Replacements in an antibody Fv modelled against a fungal SCP2 domain

The target was a fungal SCP2 domain-containing protein: MSDVKVPGFQASELIAGLQTAFGKYSDTEKQAEIKKNNGIFELQVTNDKKETATWTIDLKKTGTVYKGKAQPKADVTIILSDATLMELASGKLNGQKAYMTGKLKTRGNMMLATKLDGVLKGAKAKL

The starting Fv, numbered sequentially along each chain, was: VH: EVQLVESGGGLIQPGGSLRLSCAASGLTFDDYMDSWVRQAPGKGLEWVSVIINRTGFRYADSVKGRFTISRDNSKNTLYLQMNSLRAEDTAVYYCARQESFGFSWGQGTLVTVSS VL: DIQMTQSPSSLSASVGDRVTITCQASQDDEIEPNWYQQKPGKAPKLLIYDEDTLQTGVPSRFSGSGSGTDFTFTISSLQPEDIATYYCQQSVALPLTFGQGTRLEIK

A model of the two together, with the target as the first chain:
Amino acid sequence: MSDVKVPGFQASELIAGLQTAFGKYSDTEKQAEIKKNNGIFELQVTNDKKETATWTIDLKKTGTVYKGKAQPKADVTIILSDATLMELASGKLNGQKAYMTGKLKTRGNMMLATKLDGVLKGAKAKL
Amino acid sequence: EVQLVESGGGLIQPGGSLRLSCAASGLTFDDYMDSWVRQAPGKGLEWVSVIINRTGFRYADSVKGRFTISRDNSKNTLYLQMNSLRAEDTAVYYCARQESFGFSWGQGTLVTVSS
Amino acid sequence: DIQMTQSPSSLSASVGDRVTITCQASQDDEIEPNWYQQKPGKAPKLLIYDEDTLQTGVPSRFSGSGSGTDFTFTISSLQPEDIATYYCQQSVALPLTFGQGTRLEIK
């Protein structure tokens, strides 16, 4: 597994955990998550120092998580703060509410963005 | 393929009320973002309201407090309740459903608000 | 709210001309606008999504580009069937907003 951590982001441990969880999926479990989400999520995360890190969650082709921009092109790009991403992962905020209140912005398929909190929580449960 | 058909438009006096319906057809079980978008005669497109699933609502400032968006999933139908209508609400009203990229659009229904 | 300011409001050009329509966002929020074509009495039709991606079945003479807050829609060689009103739209944040439109006519 490649190192997905980026210094200065609370999200680093979250993303690393997500990568580990996807590595524990059987082929059957991986295909189920791919069918459920059918999307490539690119996360553009900004921390309190205004630095930006990019991660990709591929739940369309590979069932993997990696650092950097999506390849192939993401179905949704989600722009949010490090703090907002952690709120989504903890269940304090859901993707729909985050979009409705402006805590996240999207390019592409907005309805996939409403699934982000479920993706984060589902992987957590596997760990 | 989703098809969207608006209905309920017509002529109404200022201060009146009207309810628009948008029937969606085609097989779908996904959650959707559905919108009402209006176009005054000879003018551009103006977003009016959005519903995400059944409970996330947002309205343009020009219609807040007068219009209510709702959706009945059992009938696959989107509604716009329009109260306290004004002459400036005269427009073709489209329903639009978020696809992967942009909207599927209905053909529109005309609302005319005139004395 | 993100405002989309579109120019020009109307445009007249000859068949074969290169046509350029611009759209400016009020905020640099990583916008990748959609572009719609609307013919009289019809609903808008999506031509370009995510700033520069052509919708399936749309002729290659249509293109989009841009950066920051400034976006451009181009018809490389105007055809008679391109008479329409064109709109840009952002969908990165609510409320969803459109440019005011550009009415394109043939000289």

All structures were modelled rather than measured, and every verdict on binding is a prediction drawn from a computed interface score.

The first mutant, VH G102Y/VL V92T, ranked lower than the starting design. VL Val92 had packed against target Thr106, their backbones joined by a hydrogen bond, while VH Gly102 had made no steady contact. The mutant could not be placed reliably on the target, so contacts offered no explanation.

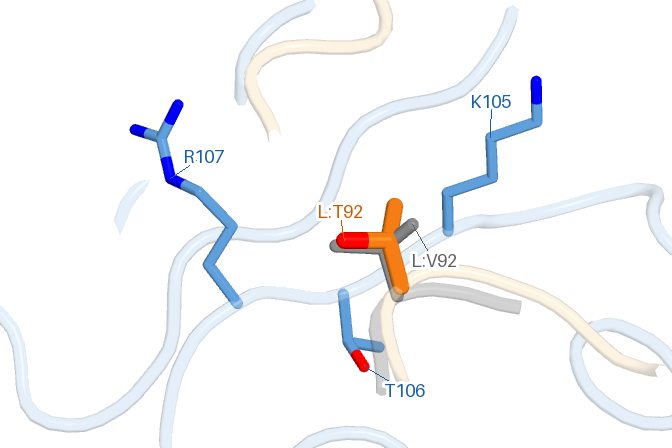
VL V92T is shown with target Lys105, Thr106 and Arg107; in close-ups the old side chain is gray, the new one orange and the target's residues blue. These views use one predicted model apiece and draw its polar contacts as dashes; only those that persist from model to model count as bonds in the text.

VH I52T/R58K ranked higher and became the running best. In CDR-H2, VH Ile52 had packed against target Gln96, Tyr99, Met100 and Met110. The smaller threonine still met Gln96 and Met100 and added a hydrogen bond to Gln96, plausibly a better match for that polar amide. VH Lys58, like the arginine before it, only grazed Met100.

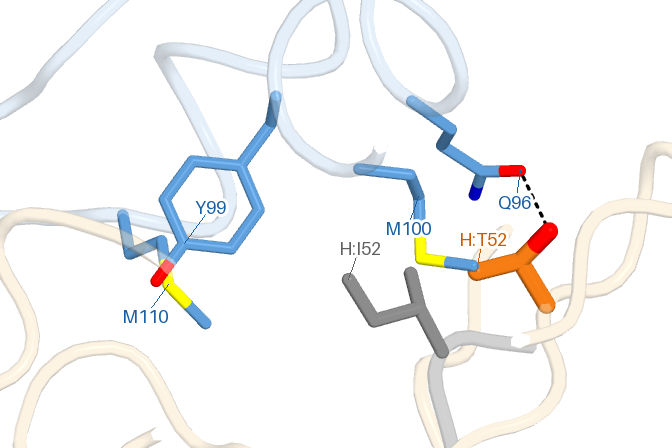
VH I52T is shown with target Gln96, Tyr99, Met100 and Met110.

Predicted affinity fell sharply with VH V50S/VL D29N. VH position 50 merely brushed target Met100 before and after, but neutralizing VL Asp29 removed its salt bridge to target Lys105. CDR-H3 also lost contacts with target Gly108 and Asn109, so the lost charge may have been only part of the cost.

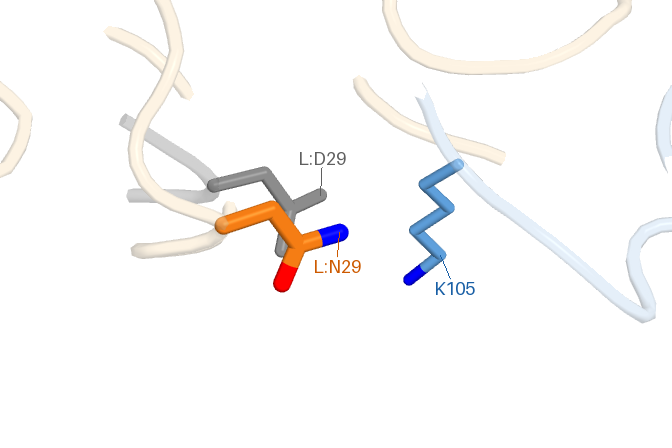
VL D29N is shown with target Lys105.

VH T52L/VL L94K was far inferior by the score and gave no dependable model of the complex. Leucine could not supply the hydrogen bond from the VH Thr52 side chain to target Gln96, and lysine put a charge where VL Leu94 had rested on target Tyr99 and Met100. Either could have been responsible.

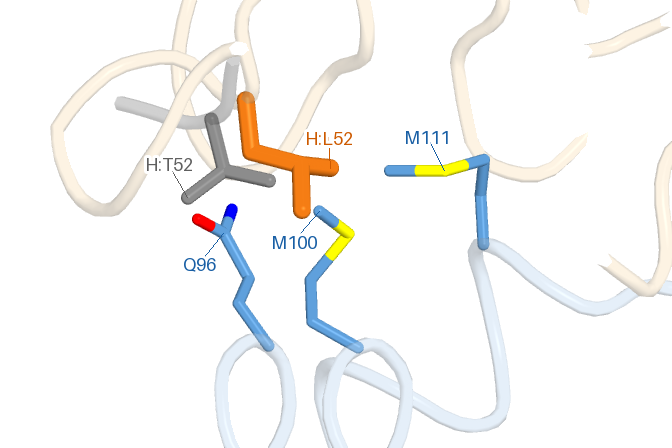
VH T52L is shown with target Gln96, Met100 and Met111.

VH R54Y/S100R ranked much worse than the running best. VH Arg54 had formed a salt bridge with target Asp117 and hydrogen bonds with Gln96 and the Thr114 backbone; tyrosine kept only its packing on Asn94 and Gln96. In CDR-H3, arginine lay against target Asn109 but lost the hydrogen bonds VH Ser100 had made to it and to the Met110 backbone. Packing apparently compensated poorly for these polar links.

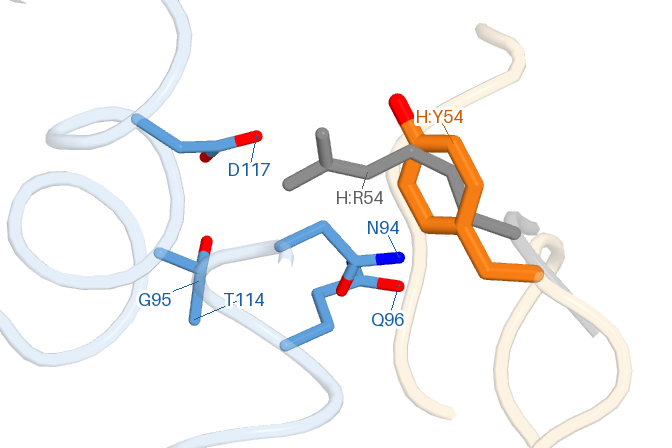
VH R54Y is shown with target Asn94, Gly95, Gln96, Thr114 and Asp117.

With VH F101Y/VL A93Q, predicted affinity rose, and both replacements were carried forward. VH Tyr101 preserved the aromatic packing on target Gly108 and Asn109, while VL Gln93 reached far enough to hydrogen-bond to target Lys105, which alanine had scarcely met. A salt bridge from VL Glu32 to target Arg107 also formed. The added polar contacts may have accounted for the gain.

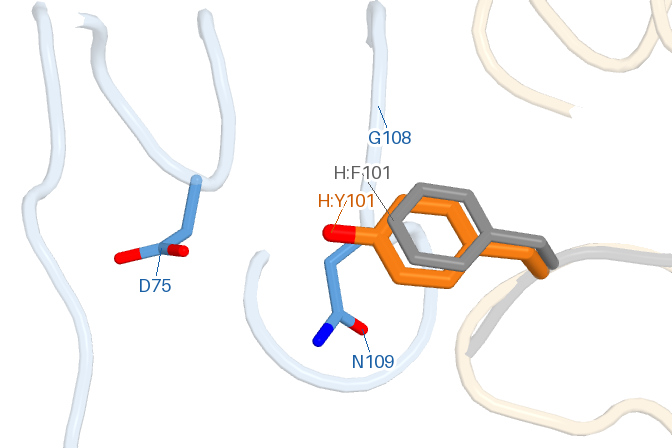
VH F101Y is shown with target Asp75, Gly108 and Asn109.

VH T52I/VL S91N was expected to reduce affinity greatly. Restoring VH Ile52 kept the packing on target Gln96 and Met100 but forfeited the hydrogen bond, and VH Arg54 lost contacts with target Asn94 and Gln96. VL Asn91 packed on target Met110 but lacked the backbone hydrogen bond that serine had made to Tyr99.

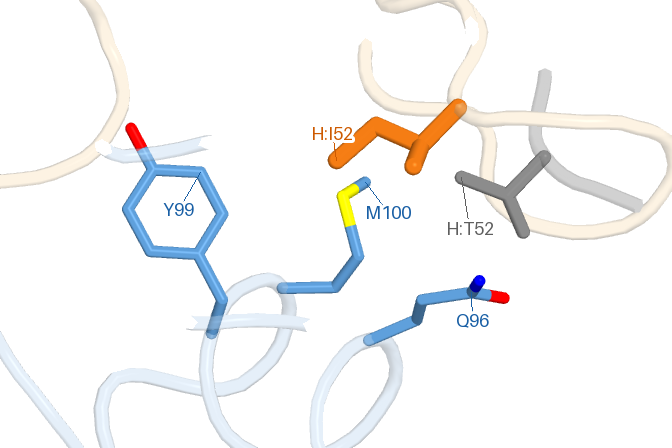
VH T52I is shown with target Gln96, Tyr99 and Met100.

VH T55S/VL E32R was superior by the score and became the running best. VH Ser55 retained threonine's hydrogen bonds to target Asn94 and the Lys97 backbone, and packed on Gln96 instead of Met100. VL Arg32 still lay against target Arg107, but gave up glutamate's salt bridge and brought a like charge near Lys73. New links elsewhere, including a salt bridge from VL Asp50 to target Lys73, may have offset this.

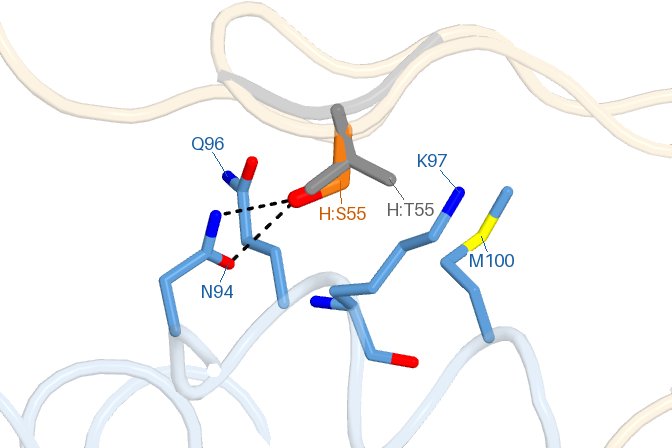
VH T55S is shown with target Asn94, Gln96, Lys97 and Met100.

The mutant VH S55Q/VL I31Y ranked lower. Glutamine held none of the contacts of VH Ser55 with target Asn94, Gln96 and Lys97, suggesting that a longer side chain fitted this part of CDR-H2 poorly. VL Tyr31 made no lasting contact either, although isoleucine had only skimmed target Arg107.

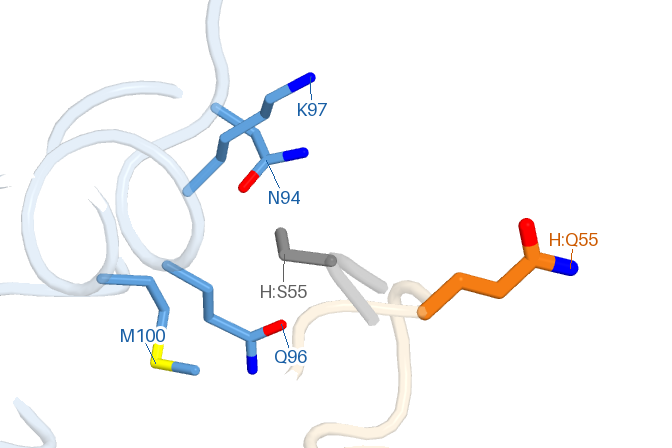
VH S55Q is shown with target Asn94, Gln96, Lys97 and Met100.

VH Y32A/S55G ranked about level with the running best, which was retained. VH Ala32 lost tyrosine's backbone hydrogen bond to target Gln96, and VH Gly55 lost serine's bonds to Asn94 and Lys97. The backbones of VH Asp31 and Arg54 gained bonds to target Gln96 and Asn94, respectively, perhaps balancing these and other losses.

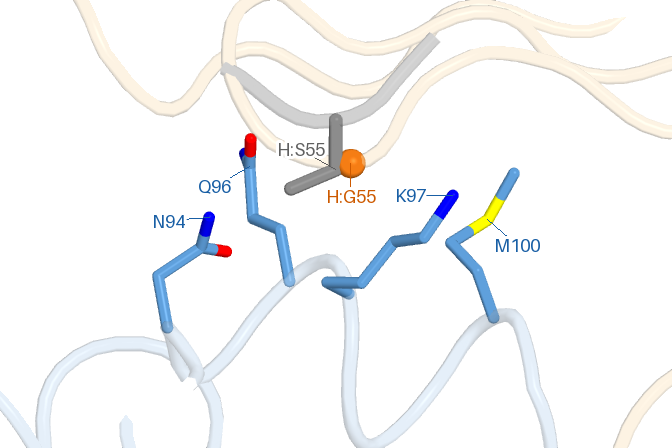
VH S55G is shown with target Asn94, Gln96, Lys97 and Met100.

VH S55G/VL E30N was expected to enhance affinity, and the pair was carried forward. This time VH Gly55 exchanged serine's contacts for a backbone hydrogen bond to target Gln96, and the VH Arg54 backbone again bonded to Asn94, as though glycine let the loop settle differently. VL Asn30 surrendered glutamate's salt bridge and backbone bond to target Arg107, while VL Arg32 gained a bond to the target Ala74 backbone. Neither replacement could be credited alone.

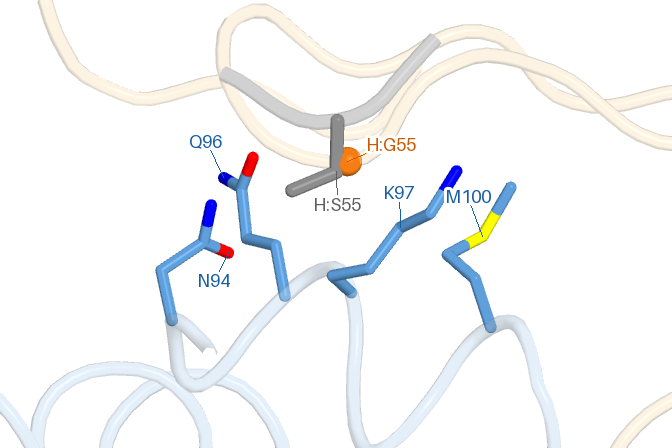
VH S55G is shown with target Asn94, Gln96, Lys97 and Met100.

Predicted affinity fell with VH T52I/G56S. VH Ile52 again packed without threonine's hydrogen bond to target Gln96, and VH Ser56 made only glancing contact with target Lys97 and Met100, adding little over glycine. VH Asn53 and Arg54 also lost hydrogen bonds to Gln96, suggesting a disturbance across the loop.

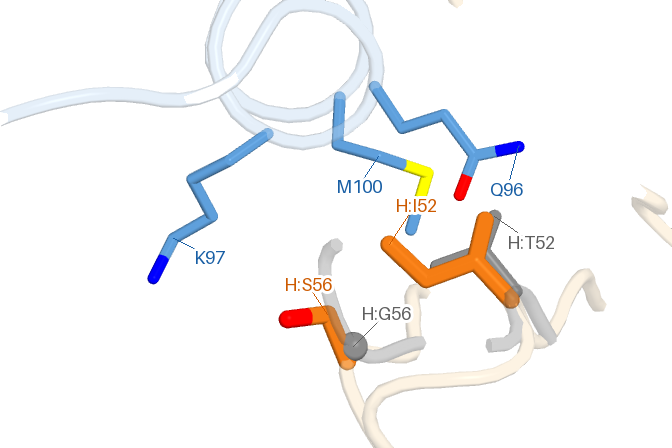
VH T52I/G56S is shown with target Gln96, Lys97 and Met100.

VH R54H/VL V92S ranked far lower. Histidine, shorter and mostly uncharged, kept only the packing of VH Arg54 on target Gln96 and lost its links to Asn94, Thr114 and Asp117. VL Ser92 preserved the backbone bond with target Thr106 but not valine's packing on Lys105. Both losses probably mattered.

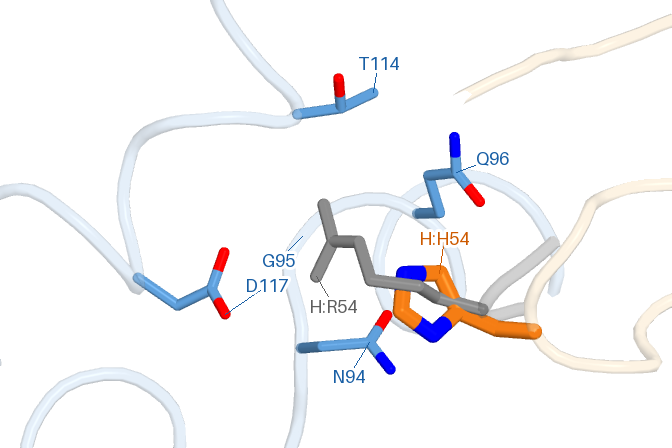
VH R54H is shown with target Asn94, Gly95, Gln96, Thr114 and Asp117.

VH R54S/G55E was inferior by the score. VH Ser54 hydrogen-bonded to target Gln96 but could not replace arginine's salt bridge to Asp117. VH Glu55 lost glycine's backbone bond to Gln96 and found no stable partner, echoing glutamine at this position.

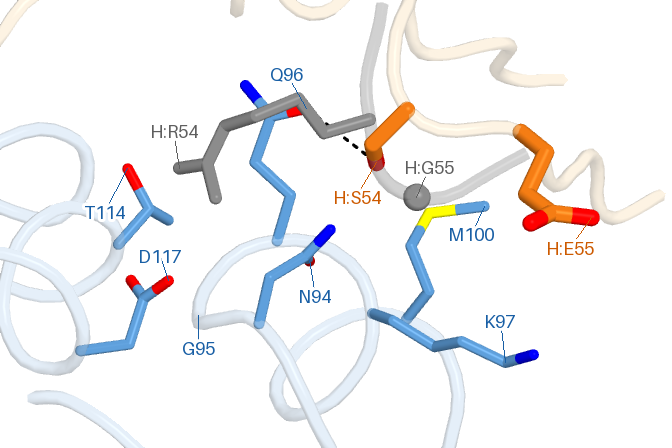
VH R54S/G55E is shown with target Asn94, Gly95, Gln96, Lys97, Met100, Thr114 and Asp117.

VH N53I/VL L94W ranked worse than the running best. Nonpolar isoleucine lost the hydrogen bond from VH Asn53 to target Gln96. VL Trp94 covered target Tyr99 and Met100 as leucine had, so its extra bulk brought no new partner to make up for that loss.

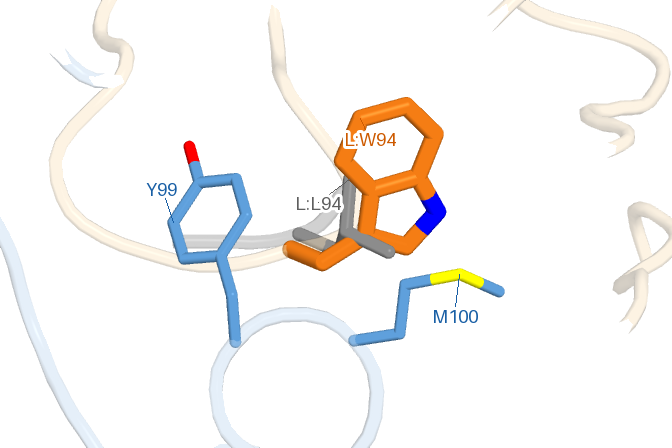
VL L94W is shown with target Tyr99 and Met100.

VH F57D/Y101L was expected to reduce affinity. VH position 57 stayed at the fringe of target Met100, but VH Leu101 lost tyrosine's packing on target Gly108 and Asn109, and VH Ser100 lost its backbone bond with Met110. A flat ring probably suited this target loop better than a branched side chain.

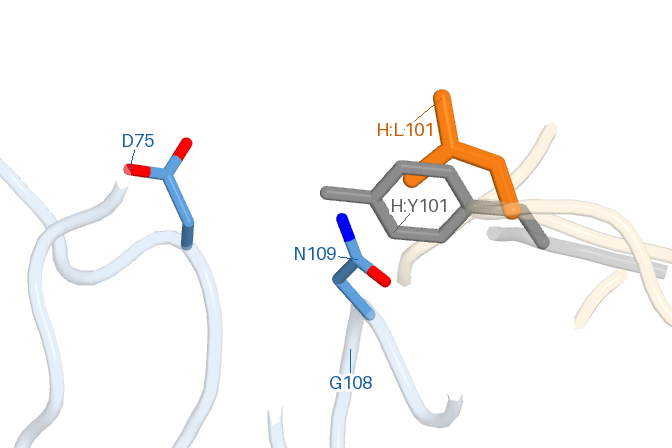
VH Y101L is shown with target Asp75, Gly108 and Asn109.

The best design overall carried VH I52T/T55G/R58K/F101Y and VL E30N/E32R/A93Q. It ranked far higher than the start, with a confidently predicted interface.

Its sequence was: VH: EVQLVESGGGLIQPGGSLRLSCAASGLTFDDYMDSWVRQAPGKGLEWVSVITNRGGFKYADSVKGRFTISRDNSKNTLYLQMNSLRAEDTAVYYCARQESYGFSWGQGTLVTVSS VL: DIQMTQSPSSLSASVGDRVTITCQASQDDNIRPNWYQQKPGKAPKLLIYDEDTLQTGVPSRFSGSGSGTDFTFTISSLQPEDIATYYCQQSVQLPLTFGQGTRLEIK

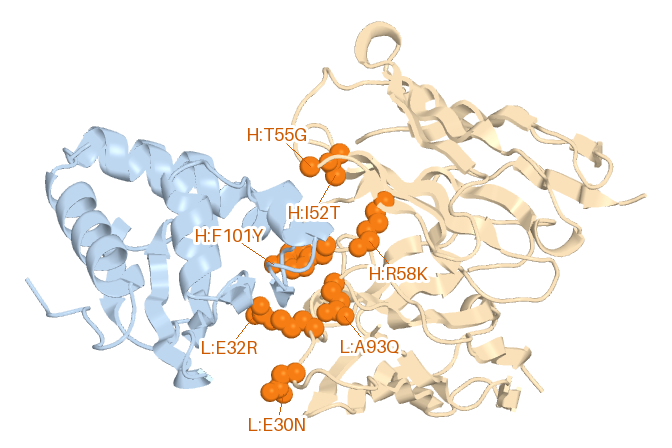
The whole final complex is shown with the target pale blue, the binder pale orange and side chains that differ from the start as orange spheres.

Although paired replacements left individual effects uncertain, the predictions favored a polar CDR-H2 around target Gln96: hydrogen-bonding side chains at VH 52 and 53, arginine at VH 54 reaching Asp117, and glycine or serine at VH 55. The target's nonpolar patch of Tyr99, Met100, Met110 and Met111 was covered by hydrophobic residues, notably VH Met33 and VL Leu94. Target Gly108 and Asn109 were best met by an aromatic ring at VH 101, with VH Ser100 bonded to the Met110 backbone.

Along the target strand from Lys105 to Arg107, the favored design used the backbones of VL Ser91 and Val92 to hold Thr106, and an acidic CDR-L1 residue to pair with Lys105; the glutamates at VL 30 and 32 that had paired with Arg107 were dispensable. The predictions argued against nonpolar side chains at VH 52 or 53, long ones at VH 55, a charge at VL 94, and the loss of VH Arg54 or the ring at VH 101.